The target was an HTH araC/xylS-type domain-containing protein from Aeromicrobium: MTWIGMHLSDPDLSPPAVAAATGLSLRYLHRLFAETGVTVAGYIRSERLRHIKRDLENPHLRHRTIAAIGAQWGIPDPAHLSRLFRSAFGLSPRDVRHLA

The starting design was a helical minibinder of 94 residues: SREAPLDTLLRELEKAIEAGDRRLALSLLDIAASLVGHFGLQKERLARIFEKFRERFGLSEEEAERFFRIMEEGGEDVSEVRRKVLEEVRRARQ

Structure prediction before any mutation:
């Protein structure tokens, strides 16, 4: 798991924190990501949502609330999670869990 | 285009390895593994660069495990390559 992946649960994870941990300047880090078509912040959000989707699809975790899974991966506000999740996957977190 | 996005990152990583800058190369390798896993592109190129890193600097068992964990979390099955590399790393420590 990347340094970013190991820290996804920290709601304060940010592009400056990534730069500090990697020893890269923030400007250089932004430049590397710019060519990918995603920002550093967008990548962090993407990774959080990917892990949340994986957990929602896991039948062993059906006993956990959607809010608890979101908080585990650094998106503790359920309304915010729902909005980001729909934008990323076209379905609500509840829908993804139901269809799994 | 999206087919070009990783070229600069991977080129910078290769330059860092050739320059002998282990710290920069390791930081760029970590980011490259994350992005290659995320986009599912350029896996073979990254694998070749990883071998260059290992040849140039050596590789601790922890570093090898971290790299392969990143690649596997991106959805790629690298279990055979992981096993071979970790055996080589462990043998070198003995």
């Amino acid at each position: 798991m990347t340094w970013i992946g190991m820290h996804l649960s920290d709601p304060d994870l940010s592009p400056p924190a990534v730069a500090a941990a990697t020893g890269l300047s923030l400007r250089y880090l932004h430049r590397l990501f710019a060519e990918t078509g995603v920002t550093v912040a967008g990548y962090i959000r993407s990774e959080r949502l990917r892990h949340i989707k994986r957990d929602l699809e896991n039948p062993h975790l059906r006993h956990r609330t959607i809010a608890a899974i979101g908080a585990q991966w650094g998106i503790p506000d359920p309304a915010h999670l729902s909005r980001l999740f729909r934008s990323a996957f076209g379905l609500s977190p509840r829908d993804v869990r139901h269809l799994a | 285009s999206r087919e070009a996005p990783l070229d600069t990152l991977l080129r910078e990583l290769e330059k860092a390895i050739e320059a002998g800058d282990r710290r920069l190369a390791l930081s760029l390798l970590d980011i490259a593994a994350s992005l290659v896993g995320h986009f599912g592109l350029q896996k073979e190129r990254l694998a070749r660069i990883f071998e260059k890193f290992r040849e140039r600097f050596g590789l601790s068992e922890e570093e090898a495990e971290r790299f392969f964990r990143i690649m596997e979390e991106g959805g790629e099955d690298v279990s055979e390559v992981r096993r071979k590399v970790l055996e080589e790393v462990r043998r070198a420590r003995q």

The site on the target was largely helical. It offered nonpolar and aromatic side chains, including W3, Y28, L32, F33, V38 and Y43, together with the polar T2, T22 and T36 and the charged R31, E35 and E47. All structures, and all judgments of whether a mutation strengthened, weakened or preserved binding, were computed rather than measured. Each design was one mutation away from the parent sequence, meaning the best found up to that point.

The first design, with E73I in binder helix 4, far outperformed the starting sequence in silico. The starting binder could not be placed reliably on the target, whereas the mutant could, although I73 only grazed target R50. Removing a charge or adding nonpolar surface may have helped, but so slight a contact did not explain the gain. E73I was carried forward.

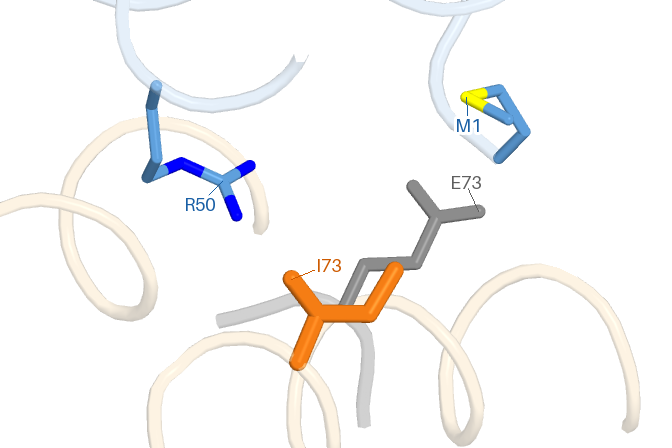
Binder mutation E73I is shown with the old side chain in gray, the new one in orange, and target M1 and R50 in blue. Each close-up shows one of several predicted models, with close polar atoms joined by dashes; a bond that most other predictions lack is treated as absent in the text.

R66K, in the same helix, was predicted to boost binding. The arginine had brushed target M1, W3 and M6, while the lysine made no lasting contact. Since both are positive, the benefit may have come from withdrawing a bulky guanidinium group from a nonpolar patch. The mutation joined the parent sequence.

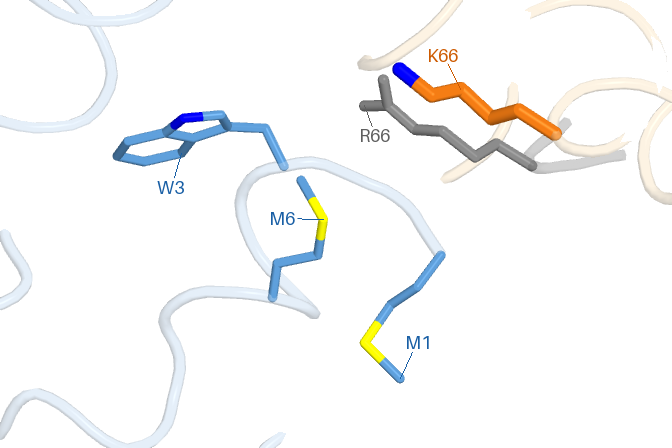
R66K is shown with target M1, W3 and M6.

A4S, in helix 1, brought a large predicted loss and was discarded. Alanine had no stable contact with the target, yet with serine the binder no longer had a reliable placement. Serine's lower helix propensity was a possible cause, though the contacts gave no answer.

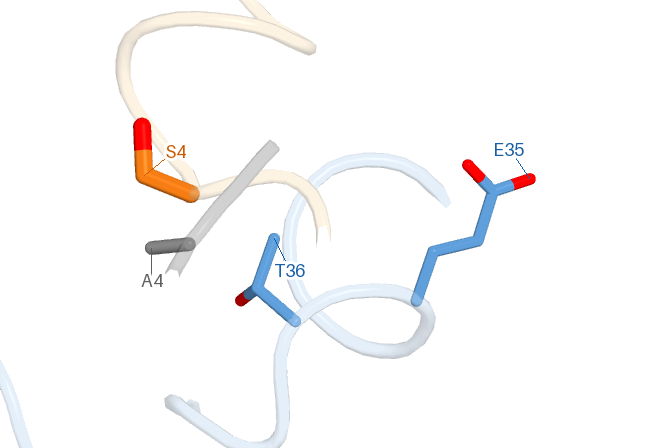
A4S appears beside target E35 and T36.

With L9P, also in helix 1, predicted binding was improved. Both leucine and proline rested against target L32, but the surroundings changed. Binder T8 and E12 now met L32 too, and binder L28 reached target Y28, while binder L35 left target Y43. Proline often disturbs a helix, and here it may have adjusted helix 1 so that its neighbors fitted around L32. L9P was retained.

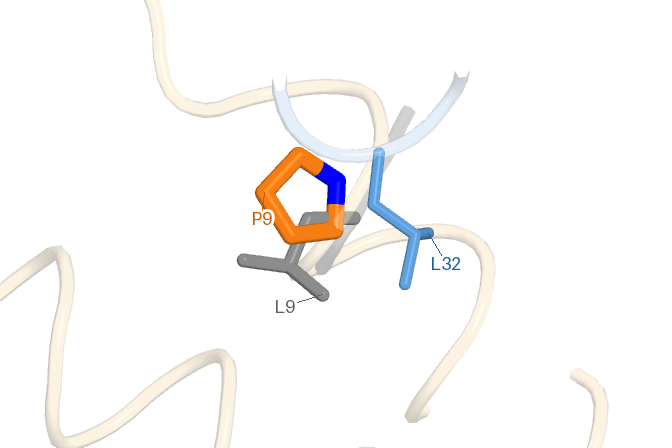
L9P is drawn with target L32.

I70L, in helix 4, left predicted binding essentially unchanged. Neither isomer made steady contact with the target in these models, so rearranging the branched side chain probably mattered little. The parent sequence kept I70.

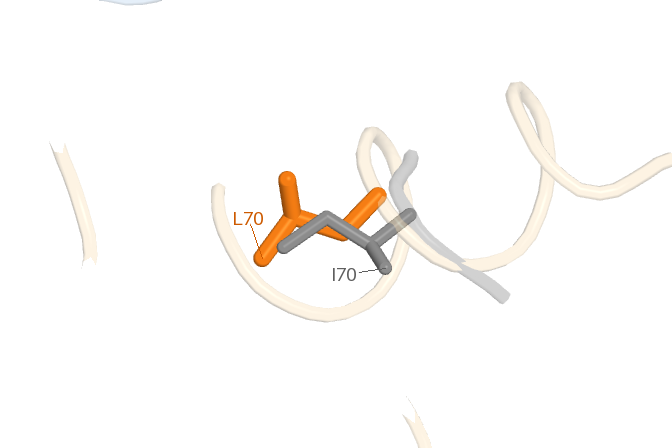
I70L is shown with no target residue near enough to draw.

The design carrying L24M, in helix 2, performed about as well as the parent sequence in silico. The binder's leucine had lightly touched target L24 and Y28, and methionine settled against target L24 alone. This exchange of nonpolar contacts offered no evident advantage and was not adopted.

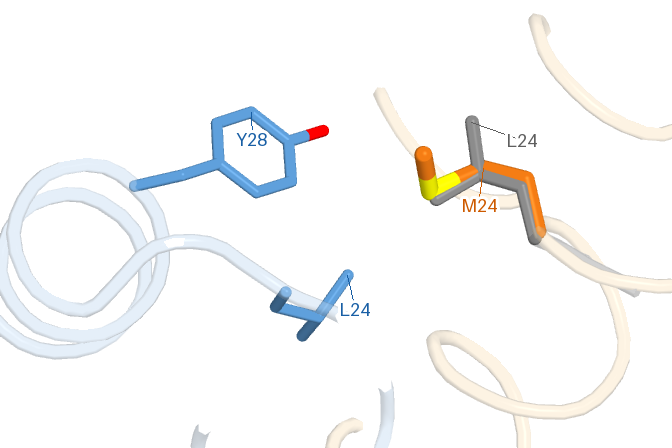
Binder L24M appears with the target's L24 and Y28.

L35W, further along helix 2, was predicted to diminish binding sharply. Leucine had nestled against target F33 and T36, whereas tryptophan left the complex without a dependable arrangement. The indole ring was probably too large for a space that suited a medium aliphatic side chain, and L35 stayed.

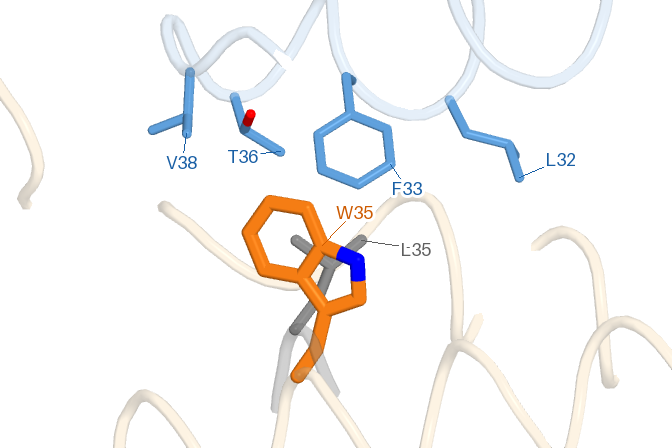
L35W is shown among target L32, F33, T36 and V38.

At the adjacent position, V36F greatly underperformed the parent sequence in silico and was dropped. Neither side chain engaged the target, although a backbone hydrogen bond appeared between binder S34 and target Y43. That contact did not account for the loss, which may have arisen from the larger ring crowding the binder's own fold.

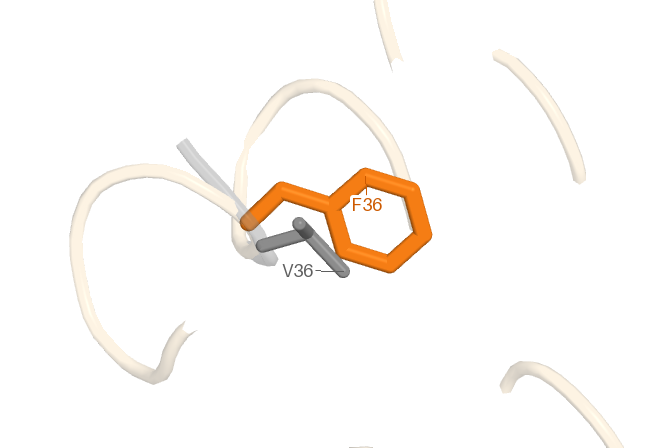
V36F is pictured without target residues, as none lay close enough.

E12M, in helix 1, produced a large predicted loss. Glutamate had lain against target Y28 and L32 and formed a hydrogen bond to Y28. Methionine still met both residues and also reached target R31, but the hydrogen bond was gone. Binder T8 lost target L32 as well, while binder I70 gained target M1. Extra packing apparently could not replace the polar interaction, and E12 was kept.

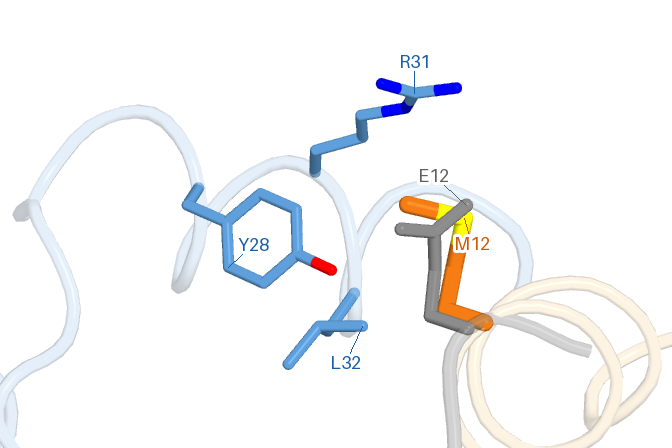
E12M is drawn with target Y28, R31 and L32.

Predicted binding was greatly reduced by E12R. Arginine remained against target Y28 but gave up both the hydrogen bond and the contact with target L32. Binder T8 and L28 also lost L32, with T8 moving to target E35. The longer, oppositely charged side chain seemed to unsettle the whole cluster, and the design was set aside.

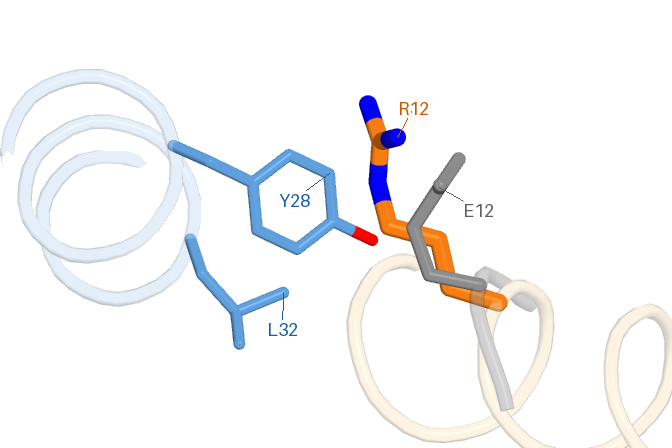
E12R appears with target Y28 and L32.

F39S, in helix 2, fell far below the parent sequence in silico. The phenyl ring had covered target T36 and V38, and the small, polar serine held neither. New contacts formed between binder S27, I31 and S34 and target L24, L29 and Y43, respectively, but they apparently did not compensate for the missing ring. F39 remained.

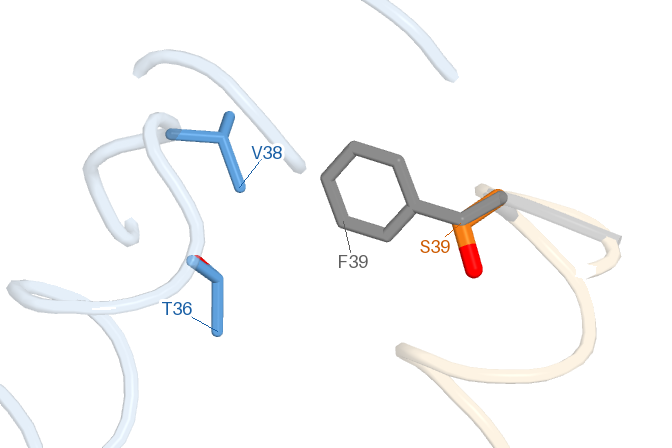
F39S is shown beside target T36 and V38.

E12P was predicted to diminish binding severely and was rejected. Proline only skimmed target Y28, lacking glutamate's hydrogen bond and its packing against target L32. Binder L28 lost target Y28 and L32, and binder S34 lost target T2, although binder T8, P9 and I31 found new partners. A second proline may have distorted helix 1, but the feature shared with methionine and arginine was the missing hydrogen bond to Y28.

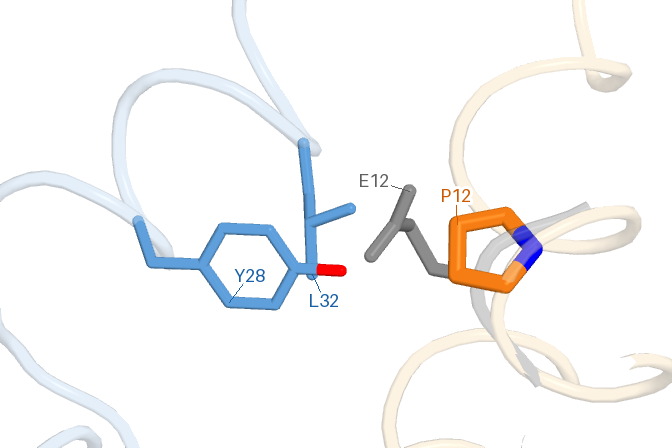
E12P is pictured with target Y28 and L32.

P5A, early in helix 1, gave a predicted gain. Alanine, like proline, made only glancing contact with target E35 and T36, so the contacts did not explain the difference. A less constrained backbone may have helped the helix settle. This design became the parent sequence.

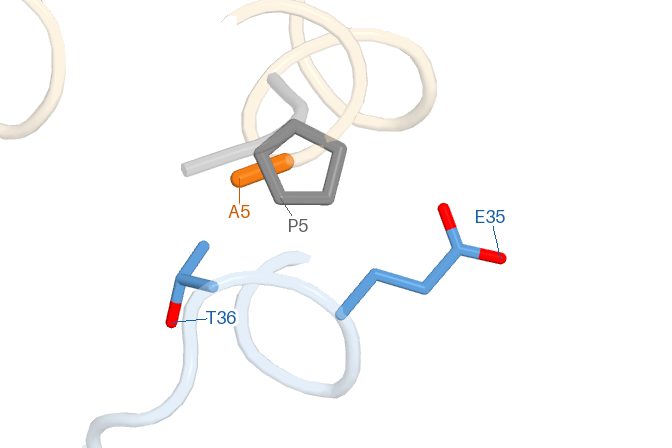
P5A is drawn beside target E35 and T36.

E12R, tried again in this new background, underperformed in silico by a wide margin. In the parent sequence, glutamate now formed a salt bridge with target R31 in addition to its hydrogen bond to target Y28. Arginine still lay against target Y28 and L32, but it lost both polar interactions and put a positive charge near R31. Binder T8 and P9 also left L32 and binder D30 left target W3, while binder A5 and L28 gained target T36 and L24. Repulsion plausibly added to the cost of removing the carboxylate, and E12 was again kept.

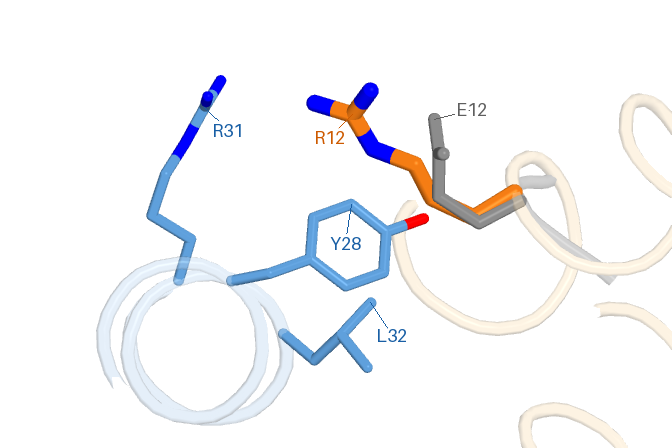
E12R is shown with target Y28, R31 and L32.

With L6F, in helix 1, predicted binding was reduced. Leucine had made faint contact with target T36, which phenylalanine did not maintain, and binder R11 came close to target R31. The ring may have shifted the helix and brought these positive charges together. The mutation was not carried forward.

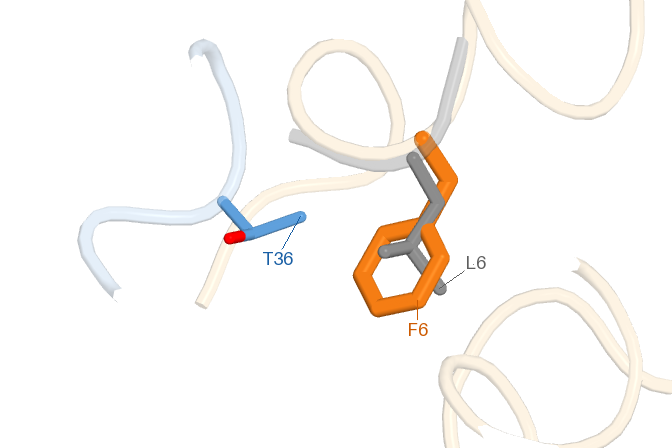
L6F appears with target T36.

I73V, in helix 4, made no appreciable difference to predicted binding, and I73 stayed. Neither residue had a persistent target contact in this background. Their equivalence suggested that the earlier gain owed more to replacing glutamate with a nonpolar residue than to a precise fit of isoleucine.

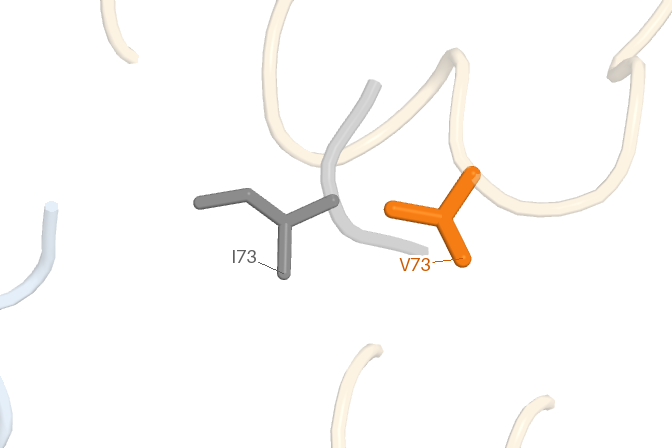
I73V is shown with the old binder laid onto the new pose and no target residue near enough to draw.

The best design overall combined P5A, L9P, R66K and E73I. It far outperformed the starting design in silico and had a confidently predicted interface.

Its sequence was: SREAALDTPLRELEKAIEAGDRRLALSLLDIAASLVGHFGLQKERLARIFEKFRERFGLSEEEAEKFFRIMEIGGEDVSEVRRKVLEEVRRARQ

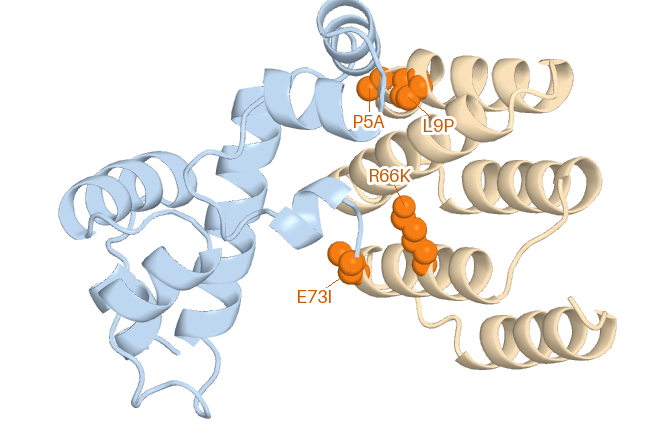
The final complex is shown with the target in pale blue, the binder in pale orange, and side chains that differ from the start as orange spheres.

For this target, the predictions favored an interface carried by binder helices 1 and 2. Binder T8, P9, E12 and L28 surrounded target L32, and position 12 was best served by glutamate, which could hydrogen bond to target Y28 and pair with target R31. Helix 2 needed nonpolar side chains of suitable size, with leucine at 35 against target F33 and T36 and phenylalanine at 39 against target T36 and V38. Its polar S27, D30, S34 and H38 supplied modelled hydrogen bonds to target T22, W3, T2 and E47, respectively, although these positions were never mutated.

Outside the main contacts, the predictions preferred alanine at binder position 5, lysine at 66, and isoleucine or valine at 73, and they tolerated conservative changes at 24 and 70. They disfavored methionine, arginine or proline at 12, serine at 4 or 39, and bulky aromatic rings at 6, 35 or 36.